Engineer: An arginine juts from a loop of our target, a bacterial NADPH-dependent FMN reductase, into a cluster of acidic side chains on an antibody Fv.

The target is: MDIISLCGSLRRHSLNRMLLELAGECLPPQATMQVCDWRALPPLDADLLATGMPESVHQLRERIRRADAIVLATPEYNFSIPGMFKNALDWISRGDDQPFRHKPVALVSASPGPLGGARVQYELRKVLQCMEADVLARPEVFVGQAAQKFDSQGLCTDAATRSFVTAQMQALGRLVAQHRRLHDSAQIPGLHD

The starting Fv, numbered sequentially along each chain, is: VH: QVQLVQSGAEVKKPGASVKVSCKASGYTFNPLYIEWVRQAPRQGLEWMGEIWVRFDDTRLNQKFKDRVTMTRDTSTSTVYMELSSLRSEDTAVYYCARHNLPFKDSYWGQGTLVTVSS VL: DIVMTQTPLSLSVTPGQPASISCRSSQSALIDPENEELYWYLHKPGQPPQLLIYEVSKRLSGVPDRFSGSGSGTDFTLKISRVEAEDVGVYYCMQDDGLPETFGGGTKVEIK

Structure prediction before any mutation:
């Protein structure tokens, strides 16, 4: 199972990148995760798009299209999606296809405060619904007071957080397996949609 | 106590390759990132790239992208930087580093002198 | 690439006197202006580089409070309120707002 992840924080040493590290530790067997960098994406501009899709946007869209599932980890900026991360999602949605369409997606968020990014995740679910993604409904992972749940080596020390992330990665794996079975069934001659 | 221990000094001819190791100890091998920085004689510091160790995911300085490879071996807690098609201007001390800035920690390898001469 | 320009190129300082190093970037951090990724390093010959300051003004553990960082946008400053003998070396600013990470040209600090 080929998973890619996007992090809404561009800071390399952020709580949400530590949360992605934990997600990688908790992957089901034979699953791999690669983190995709969206930093090179320019601000969305209709004049720029009219001259052709930037190569950086095209490459990110292709990588998403090839992946079996996506993990999105994001901080909450002003109760919402970080502006440049939303811009990256807006770019991904441009074009004749939707790379996120029917794509299994898991959401995680971490914050120093008690809500663990719950507000940003519901904003992100609305955006992903527009992009026709298959966002995992449960379990939800909101890591509040996150600075206390990782040690000085960046390892998760909170058993409950580890348990929820493990359950979520397993649920994502089941969703991917379900998508594969539906695809294999569609290859049977005479079977209707 | 986190330690990063690098491989020893190397002398290479132009056109050869060098592979520098950086071994972590103190139970920190799966930190987020290990980065590589070099300093040529009488020059400043230069960032070469980084690897997110768990995911084997690299981000390389475009100046070196065709000549530099970063890998890791989780069984030995070691990261590698390989630089190919060596030139005399690649003579430098090469450092690996790990930072955990939310906890105000930064760790450096001792440096590896690579000399490229004919 | 983002160019980091340091001034002065060298300082010769009487022990106990202040020192000030300027760093100017070719473009500002537009991604997160409240978390500018500007760093200060000290490199002594024969030793690994030492990270002193991260995110403009935050000192790492063990860095004396005589070191202070400040600035925003494109202009940043490292100040040493009272230079000690152990402060001798080459100081570099570095940015991590854009890829690749880039260092300034360095400022050599010497004792008179």
């Amino acid at each position: 199972m080929d998973i890619i992840s996007l992090c809404g924080s561009l800071r390399r040493h952020s709580l949400n990148r530590m949360l992605l590290e934990l997600a990688g530790e908790c992957l089901p067997p034979q699953a791999t995760m690669q983190v995709c960098d969206w930093r090179a994406l320019p601000p969305l501009d209709a004049d720029l798009l009219a001259t052709g899709m930037p190569e950086s946007v095209h490459q990110l869209r292709e990588r998403i299209r090839r992946a079996d599932a996506i993990v999105l980890a994001t901080p909450e900026y002003n109760f919402s999606i970080p502006g440049m991360f939303k811009n990256a999602l807006d770019w991904i949605s441009r074009g004749d296809d939707q790379p996120f369409r029917h794509k299994p997606v898991a959401l995680v968020s971490a914050s120093p405060g008690p809500l663990g990014g719950a507000r940003v995740q519901y904003e992100l679910r609305k955006v992903l619904q527009c992009m026709e993604a298959d966002v995992l409904a449960r379990p939800e992972v909101f890591v509040g007071q996150a600075a206390q749940k990782f040690d000085s080596q960046g390892l998760c020390t909170d058993a409950a957080t580890r348990s929820f992330v493990t359950a979520q990665m397993q649920a994502l794996g089941r969703l991917v397996a379900q998508h594969r079975r539906l695809h294999d069934s569609a290859q049977i001659p005479g079977l209707h949609d | 106590q986190v330690q990063l221990v690098q491989s020893g000094a190397e002398v290479k001819k132009p056109g050869a390759s060098v592979k520098v190791s950086c071994k972590a100890s103190g139970y920190t091998f799966n930190p987020l990132y290990i980065e590589w920085v070099r300093q040529a004689p009488r020059q400043g510091l230069e960032w070469m790239g980084e690897i997110w160790v768990r995911f084997d995911d690299t981000r390389l300085n475009q100046k070196f992208k065709d000549r530099v490879t970063m890998t890791r071996d989780t069984s030995t807690s070691t990261v590698y930087m390989e630089l190919s098609s060596l030139r005399s201007e690649d003579t430098a001390v090469y450092y690996c580093a790990r930072h955990n800035l939310p906890f105000k920690d930064s760790y450096w390898g001792q440096g590896t002198l690579v000399t490229v001469s004919s | 690439d983002i160019v980091m320009t340091q001034t002065p190129l060298s300082l010769s300082v009487t022990p106990g006197q202040p020192a000030s190093i300027s760093c100017r970037s070719s473009q500002s951090a537009l991604i997160d202006p409240e978390n500018e990724e500007l760093y200060w390093y000290l490199h002594k010959p024969g030793q690994p580089p030492q990270l002193l300051i991260y995110e403009v003004s935050k000192r790492l553990s063990g860095v004396p409070d005589r070191f202070s960082g400040s600035g925003s946008g494109t202009d940043f400053t490292l100040k040493i309120s009272r230079v000690e003998a152990e402060d001798v070396g080459v100081y570099y600013c570095m940015q991590d707002d854009g890829l690749p990470e880039t260092f300034g040209g360095g400022t050599k600090v010497e004792i008179k």

Analyst: That is target R12, which forms salt bridges with VH E35, VH E50, VL D96 and VL E101. Antibody residues always carry VH or VL here, and the rest belong to the target. Every structure and binding effect we discuss is computed, with nothing measured.

Engineer: What happens with the substitution VH E50W, in CDR-H2?

Analyst: It is predicted to be harmless but no help, so the starting Fv remains the working design. Tryptophan still lies against R12, without the salt bridge. The other acids around that arginine may make up for it.

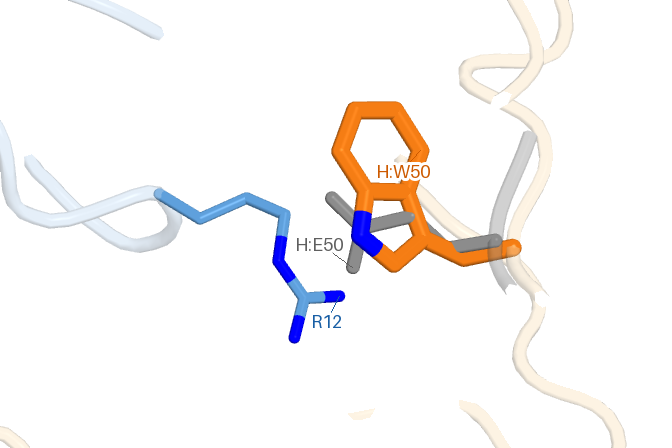
VH E50W beside target R12, with the old side chain gray, the new one orange and the target blue. Here and below, any dashes link polar atoms that lie close in one sampled model; the text follows the consensus of the predictions, so the two can differ.

Engineer: And VH F103S, in CDR-H3?

Analyst: The ranking hardly moves, and phenylalanine stays. Its ring rests on D151 and S152, whereas serine makes no lasting contact. VH P102 also leaves H13 and M18 as VH L101 reaches M18, so the loop seems able to adjust.

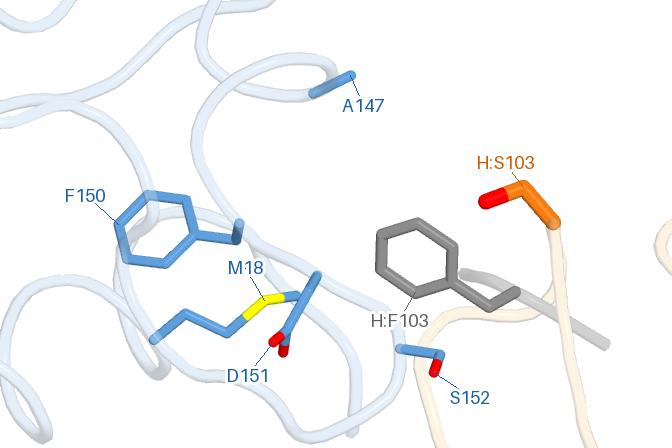
VH F103S with target M18, A147, F150, D151 and S152.

Engineer: What about VL L99F, in CDR-L3?

Analyst: The predicted effect is neutral, and it is not kept. Neither side chain steadily touches the target, which may be why the extra bulk matters little despite some packing changes elsewhere.

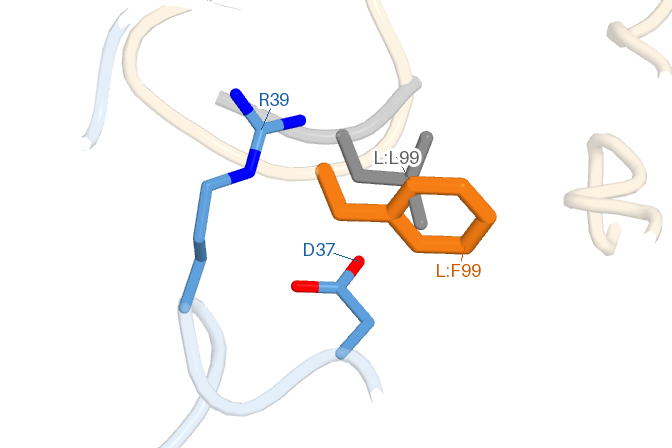
VL L99F with target D37 and R39.

Engineer: The next step combines VH T28Q in CDR-H1, VH F55I in CDR-H2 and VL E37Y in CDR-L1. How does it fare?

Analyst: It ranks worse and is dropped. VH F55 covers L20, E21, G24, M33 and V35, but the smaller isoleucine misses M33. VH Q28 loses a faint contact with Q153, while VL Y37 gains a hydrogen bond to R11. The pose shifts, and VH W52 loses its hydrogen bond to E21. No single substitution can take the blame.

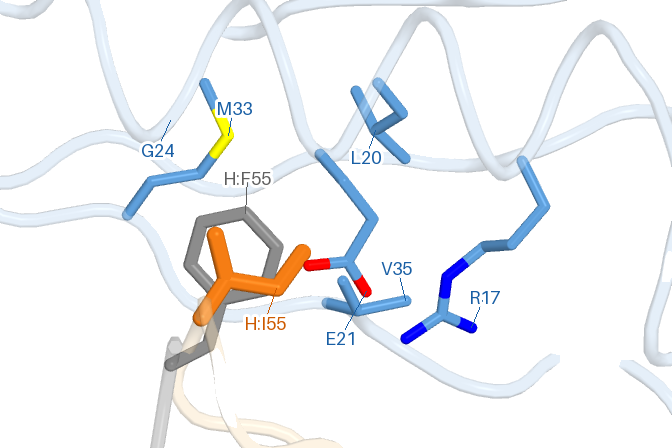
VH F55I with target L20, E21, G24, M33 and V35.

Engineer: What does VH W52Q do in CDR-H2?

Analyst: The design is far less likely to bind, by the model, so tryptophan stays. Its indole lies against R17, L20, E21 and V35 and hydrogen-bonds to E21. With glutamine, no reliable pose emerges. Glutamine can also donate a hydrogen bond, so the broad ring is probably what is missed.

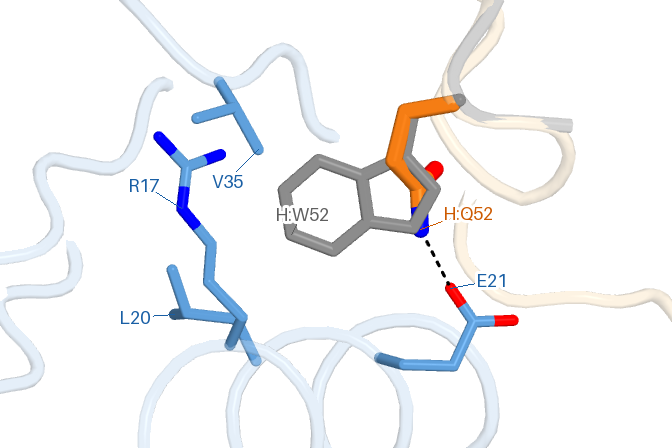
VH W52Q with target R17, L20, E21 and V35.

Engineer: And VH E35Q, in CDR-H1?

Analyst: It ranks about level, leaving the working design unchanged. The neutral amide gives up the salt bridge to R12, while VH Y33 gains a hydrogen bond to that arginine's backbone. Again, one acid in the cluster appears dispensable.

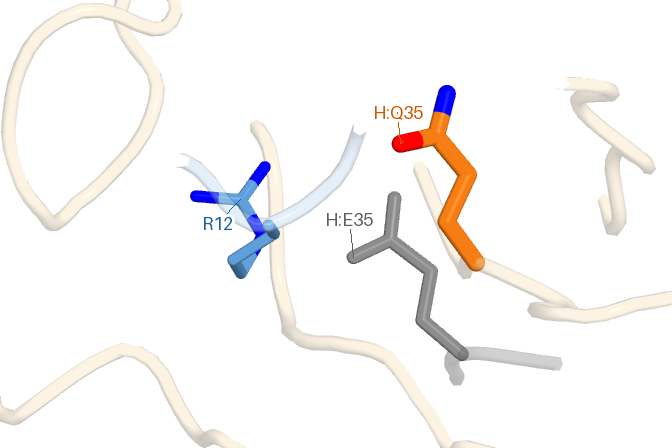
VH E35Q beside target R12.

Engineer: How about VH P31H in CDR-H1, VH R54A in CDR-H2 and VL N35T in CDR-L1 together?

Analyst: The modelled interface improves, and all three enter the working design. Proline only grazes E21 and Q153, whereas histidine hydrogen-bonds to E21, E25 and the G154 backbone and rests against G154 and L155. VH A54 still touches E21 but gives up arginine's salt bridge there and its reach to G24 and E25. VL T35 meets R11 as asparagine does. The histidine's bonds plausibly outweigh the losses, though this step cannot separate the three.

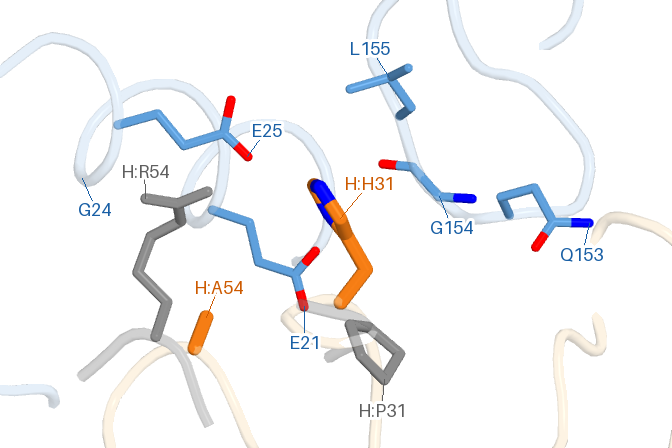
VH P31H and VH R54A with target E21, G24, E25, Q153, G154 and L155.

Engineer: What comes of VH P102Y, in CDR-H3?

Analyst: The predicted effect is positive, and it is carried forward. Proline sits against H13, S14 and M18, while tyrosine extends to L15 and A147. VH L32 and VH N100 also gain packing with Q153 and S152, respectively. The larger ring seems to cover nonpolar surface beyond proline's reach.

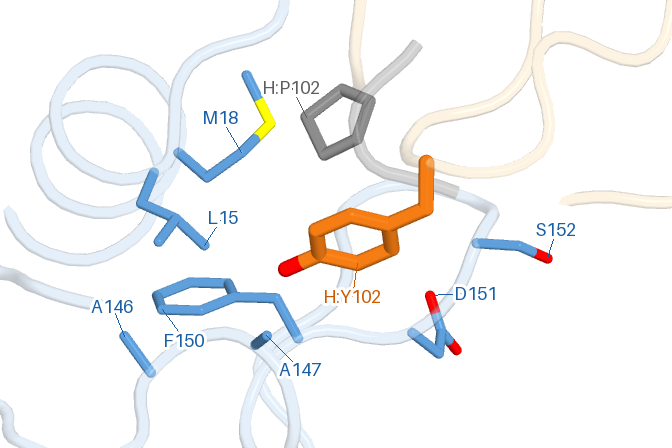
VH P102Y with target L15, M18, A147 and F150.

Engineer: And VH H99D, in the same loop?

Analyst: That is predicted to be harmful, so histidine stays. Both residues hydrogen-bond to H13 through their own backbone, and the contacts do not explain the decline.

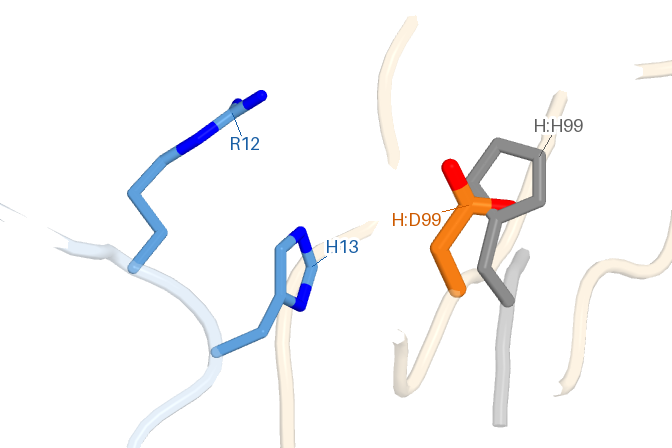
VH H99D beside target R12 and H13.

Engineer: Back in CDR-H1, what about VH L32H?

Analyst: The modelled interface deteriorates sharply, and leucine is retained. The backbone hydrogen bond to E21 survives, but packing against Q153 and G154 gives way to a hydrogen bond with the Q153 backbone. VH A54 and VH N100 lose packing too. A nonpolar fit appears to be worth more here than an added polar bond.

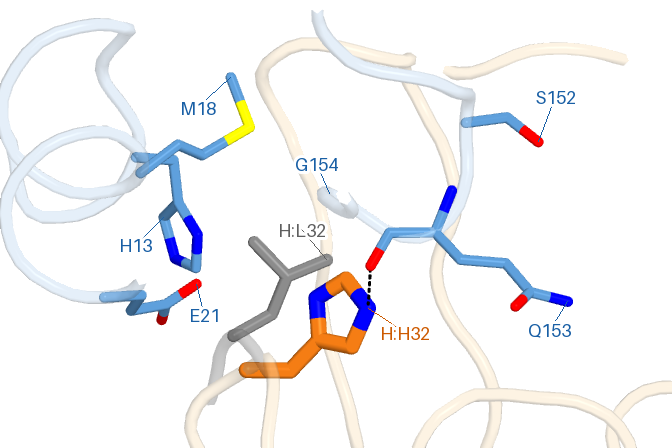
VH L32H with target M18, E21, Q153 and G154.

Engineer: What if VH F55L, VH L101V in CDR-H3 and VL T35I come together?

Analyst: The design ranks far worse, and none is kept. In the working design, VH F55 covers L20, E21, M33 and V35, VH L101 touches H13, and VL T35 touches R11. The variant cannot be placed with confidence, so there are no new contacts to compare. Losing the aromatic ring may contribute, but so may either other substitution.

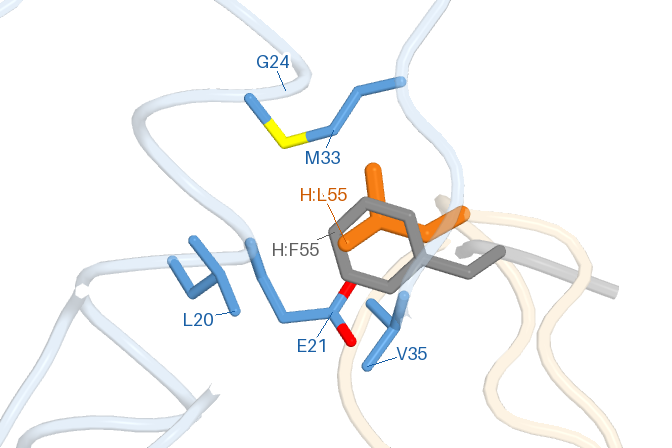
VH F55L with target L20, E21, M33 and V35.

Engineer: How does VH H31R do?

Analyst: It is predicted to be helpful and joins the working design. Arginine keeps the hydrogen bond to the G154 backbone, and trades histidine's bonds to the two glutamates for packing against E21 and a salt bridge with E25. VH D57 also comes to touch V35. A long, positive side chain probably suits this acidic patch, even with the like charge of R162 nearby.

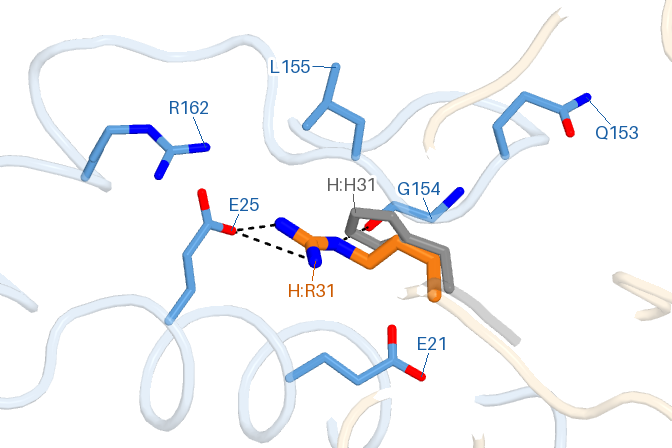
VH H31R with target E21, E25, G154 and R162.

Engineer: And VH R31H with VH L101P and, in CDR-L3, VL D96E?

Analyst: The predicted effect is strongly negative, so the working design stands. Histidine gives up the E25 salt bridge, undoing the previous step. Proline still touches H13, and VL E96 keeps the R12 salt bridge but lacks aspartate's backbone hydrogen bond to R39. The reversal likely explains part of the drop, while the others' share is unclear.

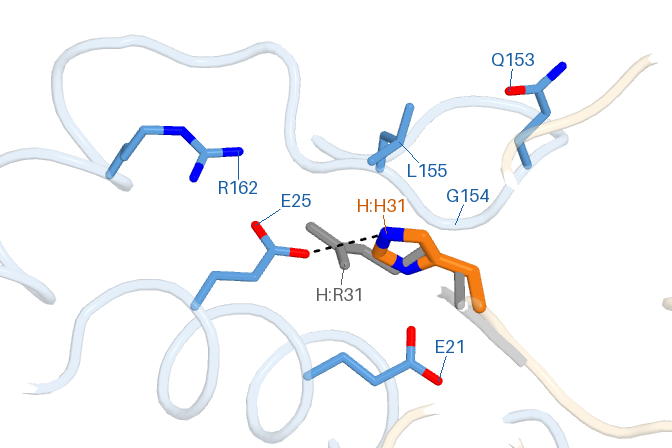
VH R31H with target E21, E25, G154 and L155.

Engineer: What about VL I31F, in CDR-L1?

Analyst: By the model, it is about as likely to bind, and it is not adopted. Isoleucine only brushes R39 and M84, while phenylalanine settles against P43 and M84. That extra contact brings no evident benefit.

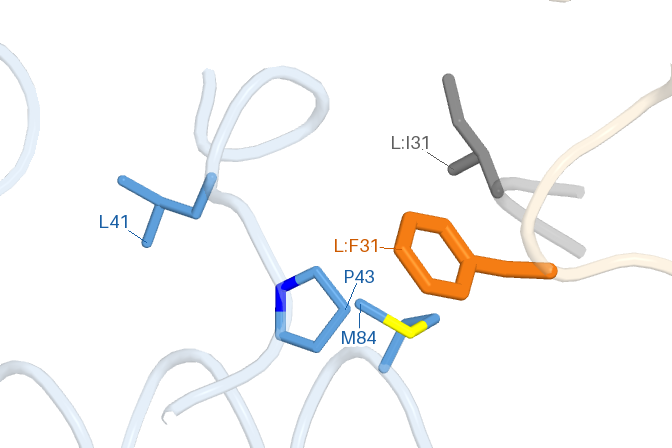
VL I31F with target L41, P43 and M84, the old binder laid onto the new pose.

Engineer: How do VH D57N in CDR-H2, and VH L101P and VH K104G in CDR-H3, fare together?

Analyst: They rank worse and are set aside. Asparagine swaps packing against V35 for a hydrogen bond to its backbone, proline still meets H13, and neither lysine nor glycine holds a target contact. Elsewhere, VH R31 loses its bond to G154. Proline and glycine could alter the shape of CDR-H3, but their effects are not isolated.

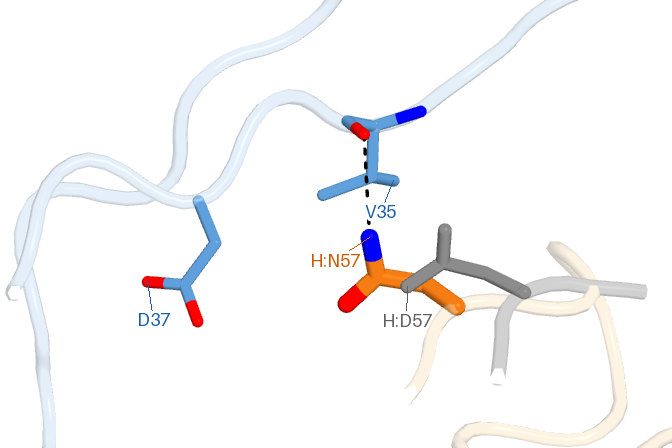
VH D57N beside target V35 and D37.

Engineer: Which design comes out best overall?

Analyst: The one carrying VH P31R, VH R54A, VH P102Y and VL N35T. It ranks far better than the start, and its interface is predicted with confidence.

Its sequence is: VH: QVQLVQSGAEVKKPGASVKVSCKASGYTFNRLYIEWVRQAPRQGLEWMGEIWVAFDDTRLNQKFKDRVTMTRDTSTSTVYMELSSLRSEDTAVYYCARHNLYFKDSYWGQGTLVTVSS VL: DIVMTQTPLSLSVTPGQPASISCRSSQSALIDPETEELYWYLHKPGQPPQLLIYEVSKRLSGVPDRFSGSGSGTDFTLKISRVEAEDVGVYYCMQDDGLPETFGGGTKVEIK

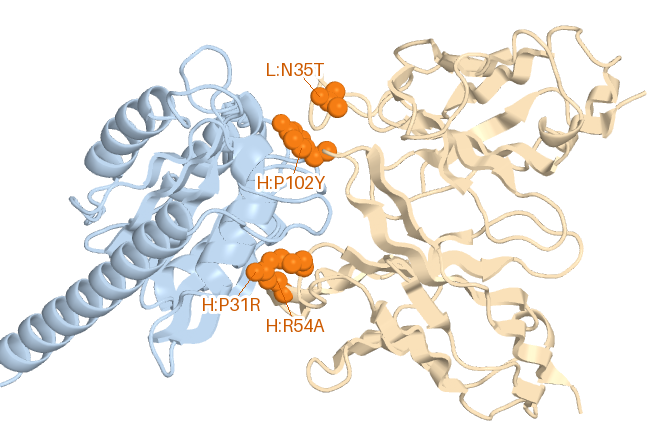
The final complex, with the target pale blue, the binder pale orange and side chains that differ from the start as orange spheres.

Engineer: So what does this target want from a binder?

Analyst: The predictions favor aromatic cover for the helix and strand around L20, E21 and V35. The case is clearest for VH W52, and suggestive for VH F55, which changes only alongside other residues. They also favor arginine at VH 31, linking E25 to the G154 backbone, leucine at VH 32 against Q153, and tyrosine at VH 102, reaching L15, M18 and A147. R12 keeps acidic partners in VH E50, VL D96 and VL E101, although losing either VH E35 or VH E50 alone is tolerated in the starting design.

They argue against glutamine at VH 52, histidine at VH 32 and aspartate at VH 99. Every combination replacing VH L101 also ranks worse, though its own role is unresolved. Adding a ring at VL 31 or VL 99 offers no predicted gain.